# Substitutions in a nanobody modelled against a GrpE homolog

The target was the GrpE protein homolog from Bacillariophyta.

Target sequence: MLDALDNFDRAFGSVEAESDFEKEVEAKYKAAYDLILETFKKLGVEQVETVGVEFDYEFHQAVMQKPSEEYEEGIVCEELAKGFKLNDQLIRAAMVVVAV

Starting nanobody, numbered sequentially along the chain: EVQLVESGGGLVRAGGSLRLSCAASLRTSDIEFLVYGWFRQDPGKEREFVAAISSDGRITSYPDSVKGRFTISKDNARNAVYLQMNNLKPEDTAVYYCAVLVLGLRSDELSLYWGQGTQVTVSS

Backbone model:
Amino acid sequence: MLDALDNFDRAFGSVEAESDFEKEVEAKYKAAYDLILETFKKLGVEQVETVGVEFDYEFHQAVMQKPSEEYEEGIVCEELAKGFKLNDQLIRAAMVVVAV
Amino acid sequence: EVQLVESGGGLVRAGGSLRLSCAASLRTSDIEFLVYGWFRQDPGKEREFVAAISSDGRITSYPDSVKGRFTISKDNARNAVYLQMNNLKPEDTAVYYCAVLVLGLRSDELSLYWGQGTQVTVSS
């Protein structure tokens, strides 16, 4: 029962699959991953948004700051570790890098 | 390498109570437990969310269908999760599954583990 995500990495090794079999395997892995995420969304579990949003001290832990060509000052420019929340309450802060 | 074992199911009359248990068997330091949950499934129907609790026990979640009747709890010392089901109704009849969402600390991947299920039957 625990292998859906473990099989996930193996399937994506075939980036430009030409055969019907390779395309079918890739599609099945994406469907399984989405199903797991949808199940946990029903529980009220969500990932903390990171790259591209304004830094939020309630949900993010800034590990470092660095200049960014892509993002304005105060915007999260990199995710170092995933964060999670349950019913909008913090379970685990995301560790991020903030643009300066 | 997480193993979940449910127990406590059985036959009960409407209005009665049952307490389900889920023991988690741990082994590795490379994962972080995030959320434990209970789900249920009638034959021929989709699996239904019943209750969730954060791994530290502080945050709980329930759908309206069981709110006020079911309580999820966690014993930090025993690494066990419980579902107290009160005022049971025939529509609560189902196989109940324990589940846990974990995060691989090296892989940064989510994994979902399920138990084998325990039958709850509520007679009218």

All structures and outcomes described here were predicted by computation, and none was measured in an experiment.

## S54I and S61I

With S54I and S61I in CDR2, the mutant underperformed the starting sequence in silico. Binder S61 had donated or accepted hydrogen bonds with target N87 and the backbone of target L43, while binder S54 only grazed target L86. An isoleucine side chain cannot form such bonds, which may explain the decline, although the mutant could not be placed reliably on the target. The starting nanobody remained the parent sequence.

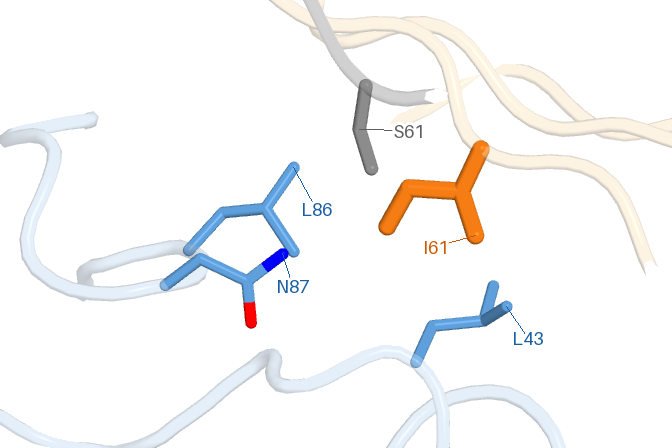
S61I is shown with the old side chain in gray, the new one in orange, and target L43, L86 and N87 in blue. Throughout, dashed lines are the polar contacts of just the one model drawn; the discussion ignores those that don't recur across predictions.

## E32W and I59V

Pairing E32W in CDR1 with I59V in CDR2 gave a mutant that underperformed the parent sequence. Binder E32 had formed a salt bridge with target R92, and binder I59 had rested against target L86 and Q89. Tryptophan removed the charge and valine shortened the hydrophobic side chain. Either loss could have mattered, but no dependable pose emerged, and both substitutions were dropped.

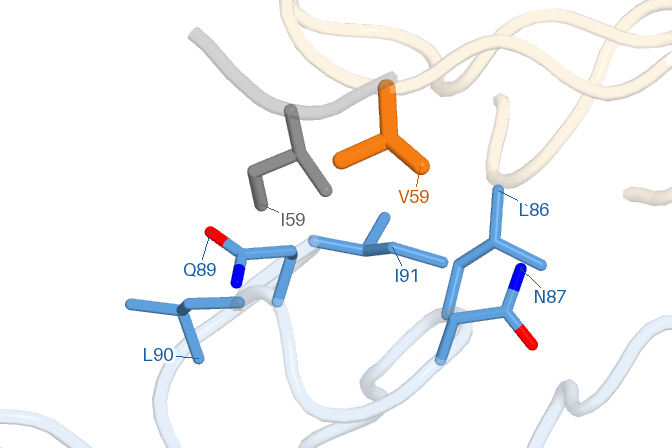
I59V is shown beside target L86, N87, Q89, L90 and I91.

## T60Y and L110M

The mutant carrying T60Y in CDR2 and L110M in CDR3 underperformed in silico and was set aside. In the parent sequence, T60 lay at the fringe of the interface near target N87, and L110 leaned on target F84. Tyrosine added bulk, while methionine replaced a branched side chain with a more flexible one. The new complex was too uncertain to show which was responsible.

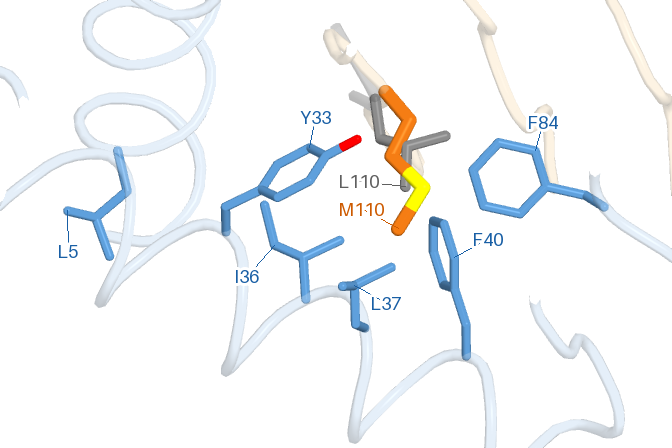
L110M is shown among target L5, Y33, I36, L37, F40 and F84.

## S61M and L110F

The parent sequence outperformed a mutant combining S61M in CDR2 with L110F in CDR3, and was retained. Methionine removed the hydroxyl through which binder S61 had bonded to target N87 and the L43 backbone. Phenylalanine introduced a rigid ring where binder L110 had met target F84. Lost hydrogen bonding was a plausible cause, but without a trustworthy pose a poor fit of the ring could not be excluded.

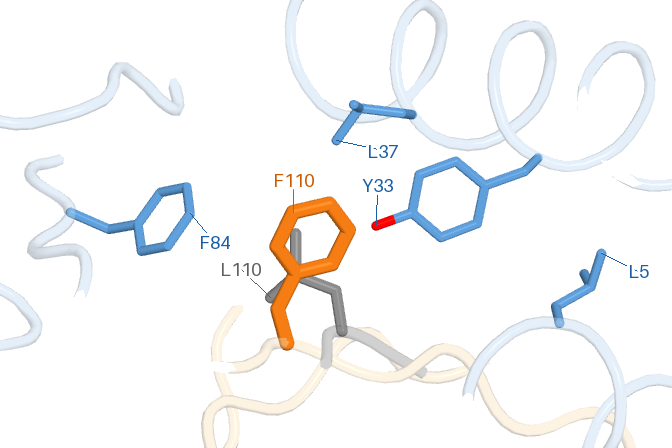
L110F is shown with target L5, Y33, L37 and F84.

## Y36F and G104I

Y36F in CDR1 and G104I in CDR3 together outperformed the parent sequence in silico. Neither position held a persistent contact with the target before or after the change. Elsewhere, binder D108 gained a hydrogen bond from its backbone to target K82.

Replacing a flexible glycine with a β-branched residue may have restricted CDR3 to a more suitable shape, and removing the tyrosine hydroxyl may have altered packing within the nanobody. Direct contacts did not explain the gain. Both substitutions entered the parent sequence.

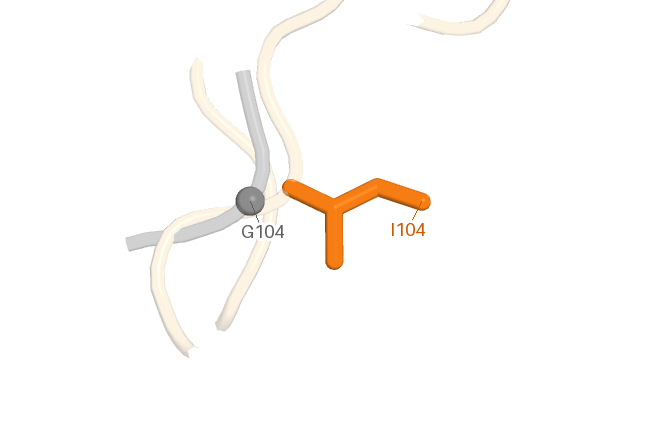
G104I is shown with no target residue near enough to be drawn.

## L101D and L110V

Two CDR3 substitutions, L101D and L110V, produced a mutant that underperformed by a wide margin. Binder L101 had lain against target F40, and L110 in the updated parent sequence touched target Y33 and F84. Aspartate would bring a charge to a nonpolar surface, where shedding its water is costly, and valine would reach less far toward the aromatic rings. These remained inferences because the mutant had no reliable pose, and neither change was kept.

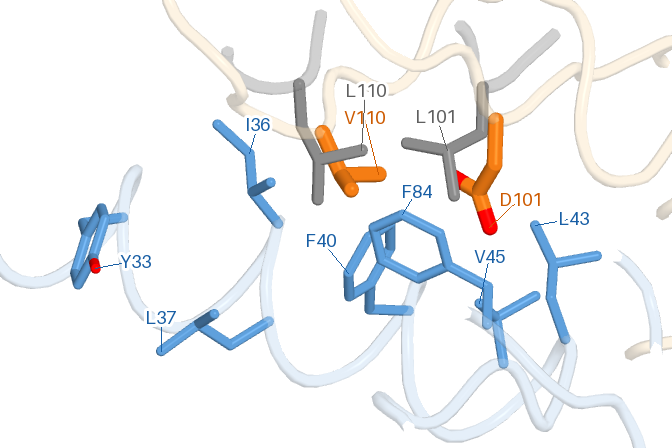
L110V and L101D are shown with target Y33, I36, L37, F40, L43, V45 and F84.

## L110P and L112F

When L110P and L112F were made in CDR3, the mutant performed on a par with the parent sequence. Binder P110 kept the contact with target F84 but exchanged target Y33 for F40 and K82. Binder F112 preserved the leucine's contacts with target I36 and F40 and extended along the helix to T39 and L43. The broader coverage brought no net predicted benefit, so the parent sequence was unchanged.

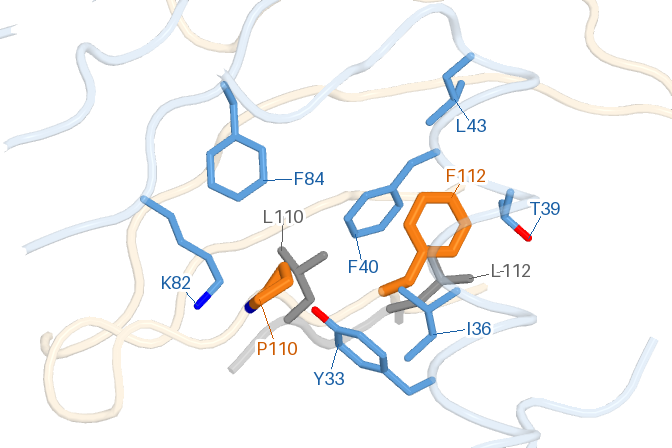
L110P and L112F are shown against target Y33, I36, T39, F40, L43, K82 and F84.

## R58K and L101F

The combination of R58K in CDR2 and L101F in CDR3 roughly matched the parent sequence in silico. Binder R58 had hydrogen-bonded to the backbone of target L90, whereas lysine found no lasting partner. Binder F101 reached target T39 and L43 as well as F40.

Binder E46 also gained a salt bridge with target K82's fellow lysine, K42, and binder L110 took up contact with target F40 as L112 lost it. Gains and losses may have cancelled, and neither substitution was carried forward.

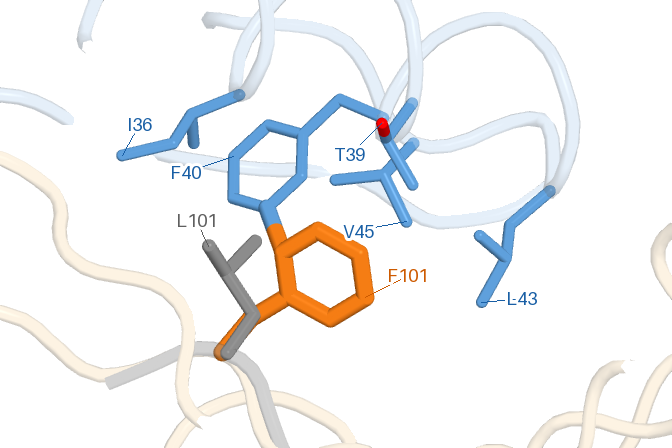
L101F is shown with target I36, T39, F40, L43 and V45.

## E32D, S61Q and L110W

A mutant with E32D in CDR1, S61Q in CDR2 and L110W in CDR3 outperformed the parent sequence by a wide margin. Binder D32 preserved the salt bridge with target R92. Binder Q61 kept the hydrogen bond to the backbone of target L43, and its longer side chain also lay against that residue. Binder W110 retained target Y33 and F84 as neighbours and reached L2 and L37.

The nanobody shifted on the target. Its L34 gained contact with target I91 and R92, and its F39 with target L35, while its V35 left target V45. The large indole probably filled the hydrophobic surface more fully while the polar anchors survived, but no single substitution could be credited. All three joined the parent sequence.

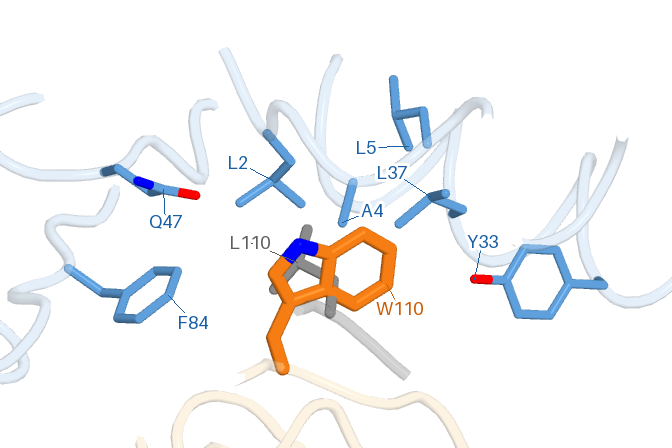
L110W is shown with the old binder laid onto the new pose, near target residues including L2, Y33, L37 and F84.

## L101Y and D108N

Introducing L101Y and D108N into CDR3 yielded a mutant that outperformed the parent sequence in silico. Where binder L101 had touched target F40, tyrosine spanned F40, V45 and F84, linking the helix to the strands.

Binder D108 had formed a salt bridge with target K82 but also sat near the negative charge of target E79. Neutral N108 hydrogen-bonded to E79, stayed against target A81 and kept a bond to the K82 backbone. The salt bridge and the bond from the binder's own backbone were lost, as were contacts of binder F39 with target L35 and F40. Wider aromatic packing, relief of repulsion or both apparently outweighed these losses, and the mutant became the parent sequence.

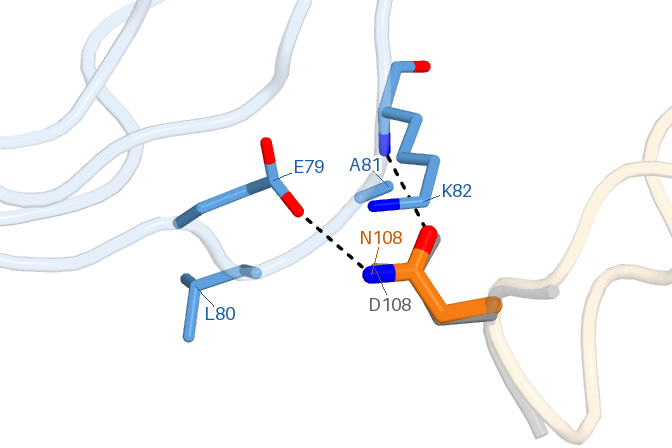
D108N is shown beside target E79, L80, A81 and K82.

## D32L and L103P

With D32L in CDR1 and L103P in CDR3, the mutant greatly underperformed and was discarded. The nanobody adopted a different pose, in which its L32 lay against target Y29 and Y33 and the salt bridge to target R92 was gone. Binder L103 had touched target K82, F84 and R92, but proline retained only R92. Losing the charge pair, constraining the loop backbone, or both may have disfavored the earlier arrangement.

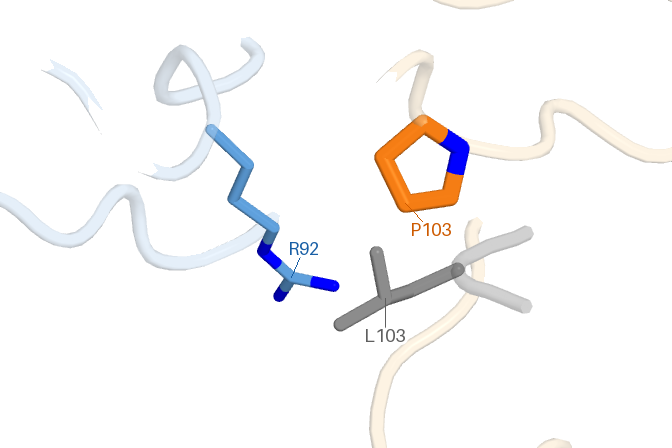
L103P is shown near target R92, with the old binder laid onto the new pose.

## R58H and I59M

The adjacent CDR2 substitutions R58H and I59M underperformed heavily in silico. In the parent sequence, R58 now hydrogen-bonded to target Q89, and I59 nestled against target L86 and Q89. Histidine may have been too short to keep the bond, and methionine may have fitted the strands less snugly. No credible pose was available to test either idea, and the parent sequence stood.

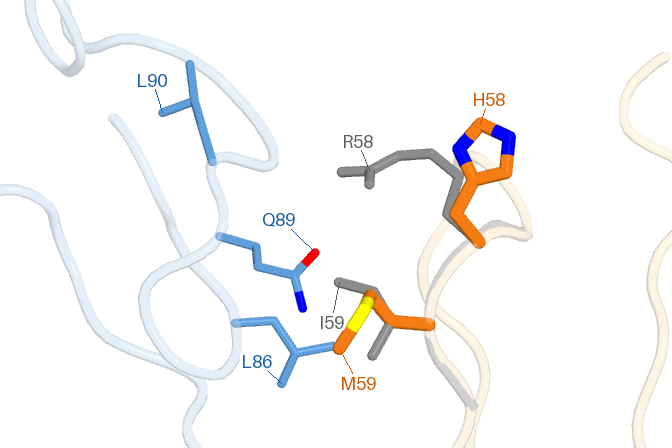
I59M and R58H are shown near target L86, Q89 and L90, with the mutant laid onto the parent's pose.

## Q61S and N108D

Q61S in CDR2 and N108D in CDR3 restored two starting residues, and the mutant underperformed the parent sequence by far. Its placement was unresolved, but serine would be expected to give up the glutamine's packing against target L43, and aspartate would return a negative charge beside target E79. Both residues had been accommodated in earlier designs, so their cost here may have depended on the surrounding substitutions. Neither reversion was kept.

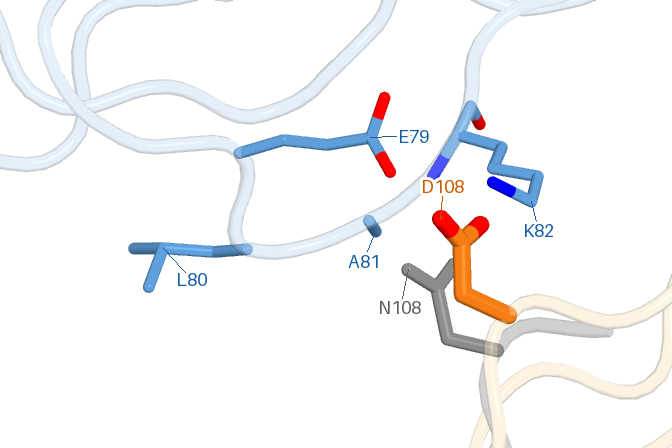
N108D is shown near target E79, L80, A81 and K82, with the mutant superposed on the parent's pose.

## D32E and N108F

A mutant bearing D32E in CDR1 and N108F in CDR3 severely underperformed in silico and was not retained. Glutamate at binder position 32 had paired with target R92 before, although its extra length might have suited the shifted pose less well. Phenylalanine could not reproduce the side-chain hydrogen bonds of binder N108 to target E79 and the K82 backbone. That was the more drastic chemical change, but the uncertain model could not separate the two.

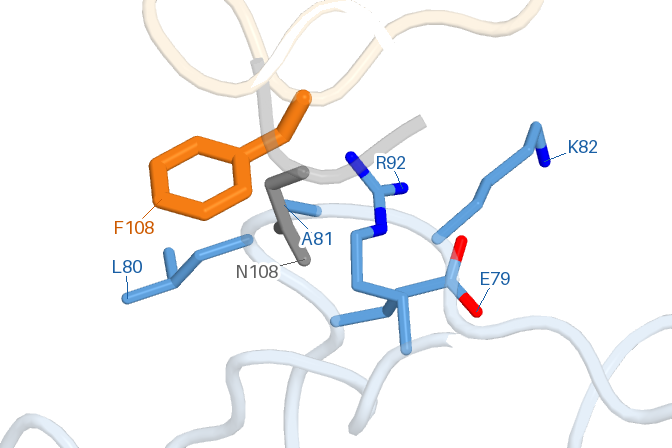
N108F is shown with target E79, L80, A81, K82 and R92.

## G37I, I59T and N108D

The parent sequence far outperformed a mutant with G37I in CDR1, I59T in CDR2 and N108D in CDR3. Binder G37 had only brushed target F40, and isoleucine may have crowded that space. Threonine offered less nonpolar surface to target L86 and Q89, while aspartate risked renewed repulsion from target E79. No convincing complex was predicted, and all three substitutions were abandoned.

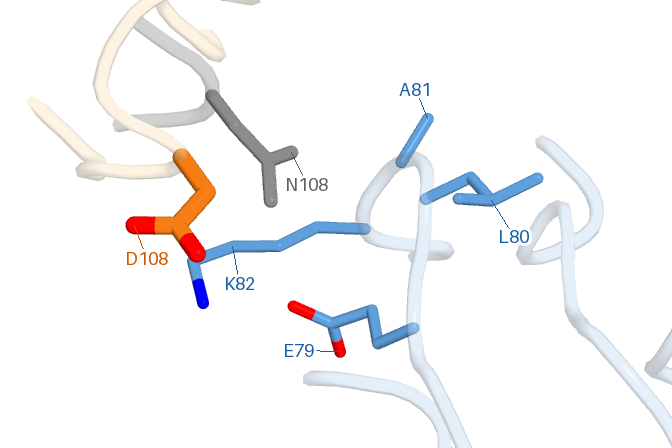
N108D is shown beside target E79, L80, A81 and K82, with the mutant placed in the parent's pose.

## S54W, Q61Y and N108F

Aromatic residues entered through S54W and Q61Y in CDR2 and N108F in CDR3, and the mutant underperformed by a large margin. Binder S54 had skimmed target L86, Q61 had engaged target L43, and N108 had bonded to target E79 and K82. Bulky rings could have disrupted the hydrogen bonds or obstructed close approach, though the resulting geometry was undetermined. The parent sequence was kept.

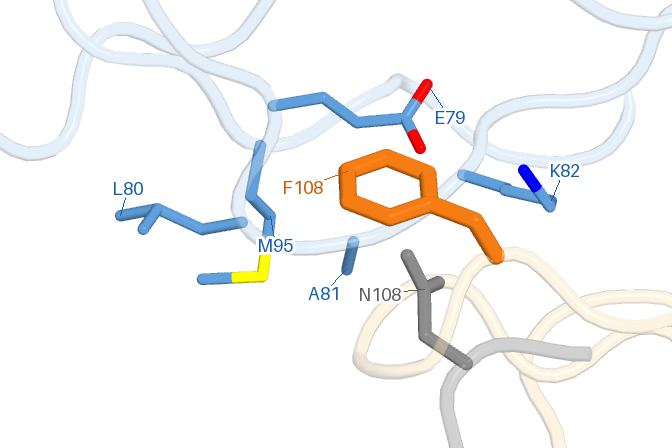
N108F is shown near target E79, L80, A81, K82 and M95, with the mutant laid onto the parent's pose.

## Q61S and W110L

Reverting CDR2 with Q61S and CDR3 with W110L gave a mutant that greatly underperformed in silico. In the parent sequence, Q61 both bonded to and lay against target L43, and W110 contacted target L37 and F84. The smaller side chains presumably covered less of these surfaces, although no firm pose was obtained. The result supported keeping Q61 and W110 without showing which mattered more.

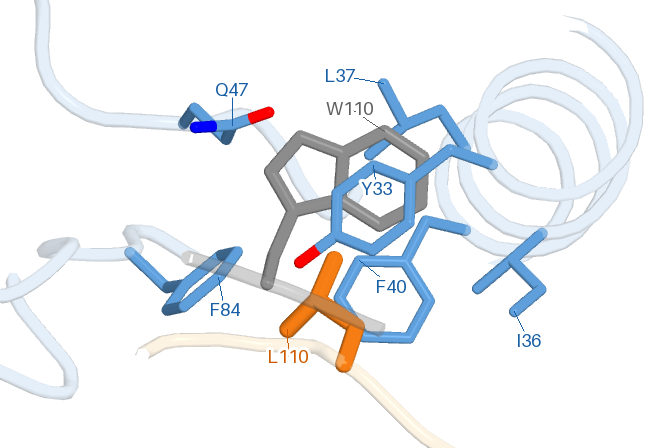
W110L is shown among target Y33, I36, L37, F40, Q47 and F84.

## The resulting design and what the predictions favored

The best design carried E32D, Y36F, S61Q, L101Y, G104I, D108N and L110W. It far outperformed the starting nanobody in silico, and its interface was predicted with confidence.

Final sequence: EVQLVESGGGLVRAGGSLRLSCAASLRTSDIDFLVFGWFRQDPGKEREFVAAISSDGRITQYPDSVKGRFTISKDNARNAVYLQMNNLKPEDTAVYYCAVYVLILRSNEWSLYWGQGTQVTVSS

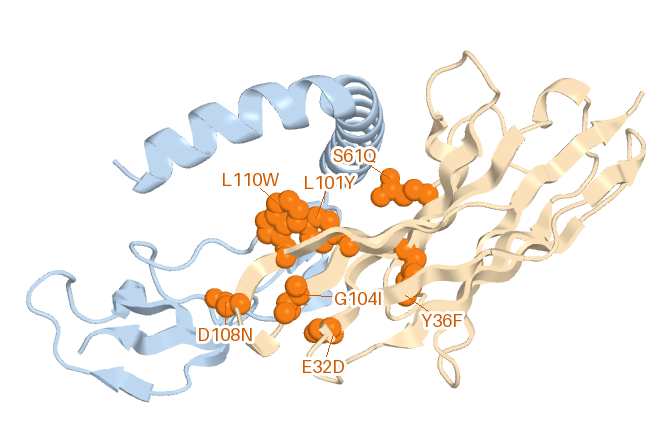
The whole final complex is shown with the target in pale blue, the binder in pale orange, and side chains that differ from the start as orange spheres.

The predictions favored a binder that covered the hydrophobic surface shared by the target's helix and strands. In CDR3, aromatic Y101 and W110 and aliphatic L103 converged on target F84, with Y101 also reaching target F40 and V45. Binder L112 and the framework residues F39, F49 and W114 lined the target helix between Y29 and L43, while binder I59 covered target L86 and Q89.

Around this core, the favored polar residues were an acid at binder position 32 for target R92, arginine at 58 for target Q89, glutamine at 61 for the backbone of target L43, and a neutral amide at 108 beside target E79 and K82. Binder F36 and I104 were favored as a pair, probably through indirect effects.

The predictions disfavored mutants that put a charge at binder position 101, shrank W110, replaced I59, removed the acid at 32, or exchanged N108 for an acid or an aromatic ring. Because substitutions were always made together, each of these preferences remained an inference. Added bulk fared best where it met hydrophobic surface and the neighbouring polar positions could still form their bonds.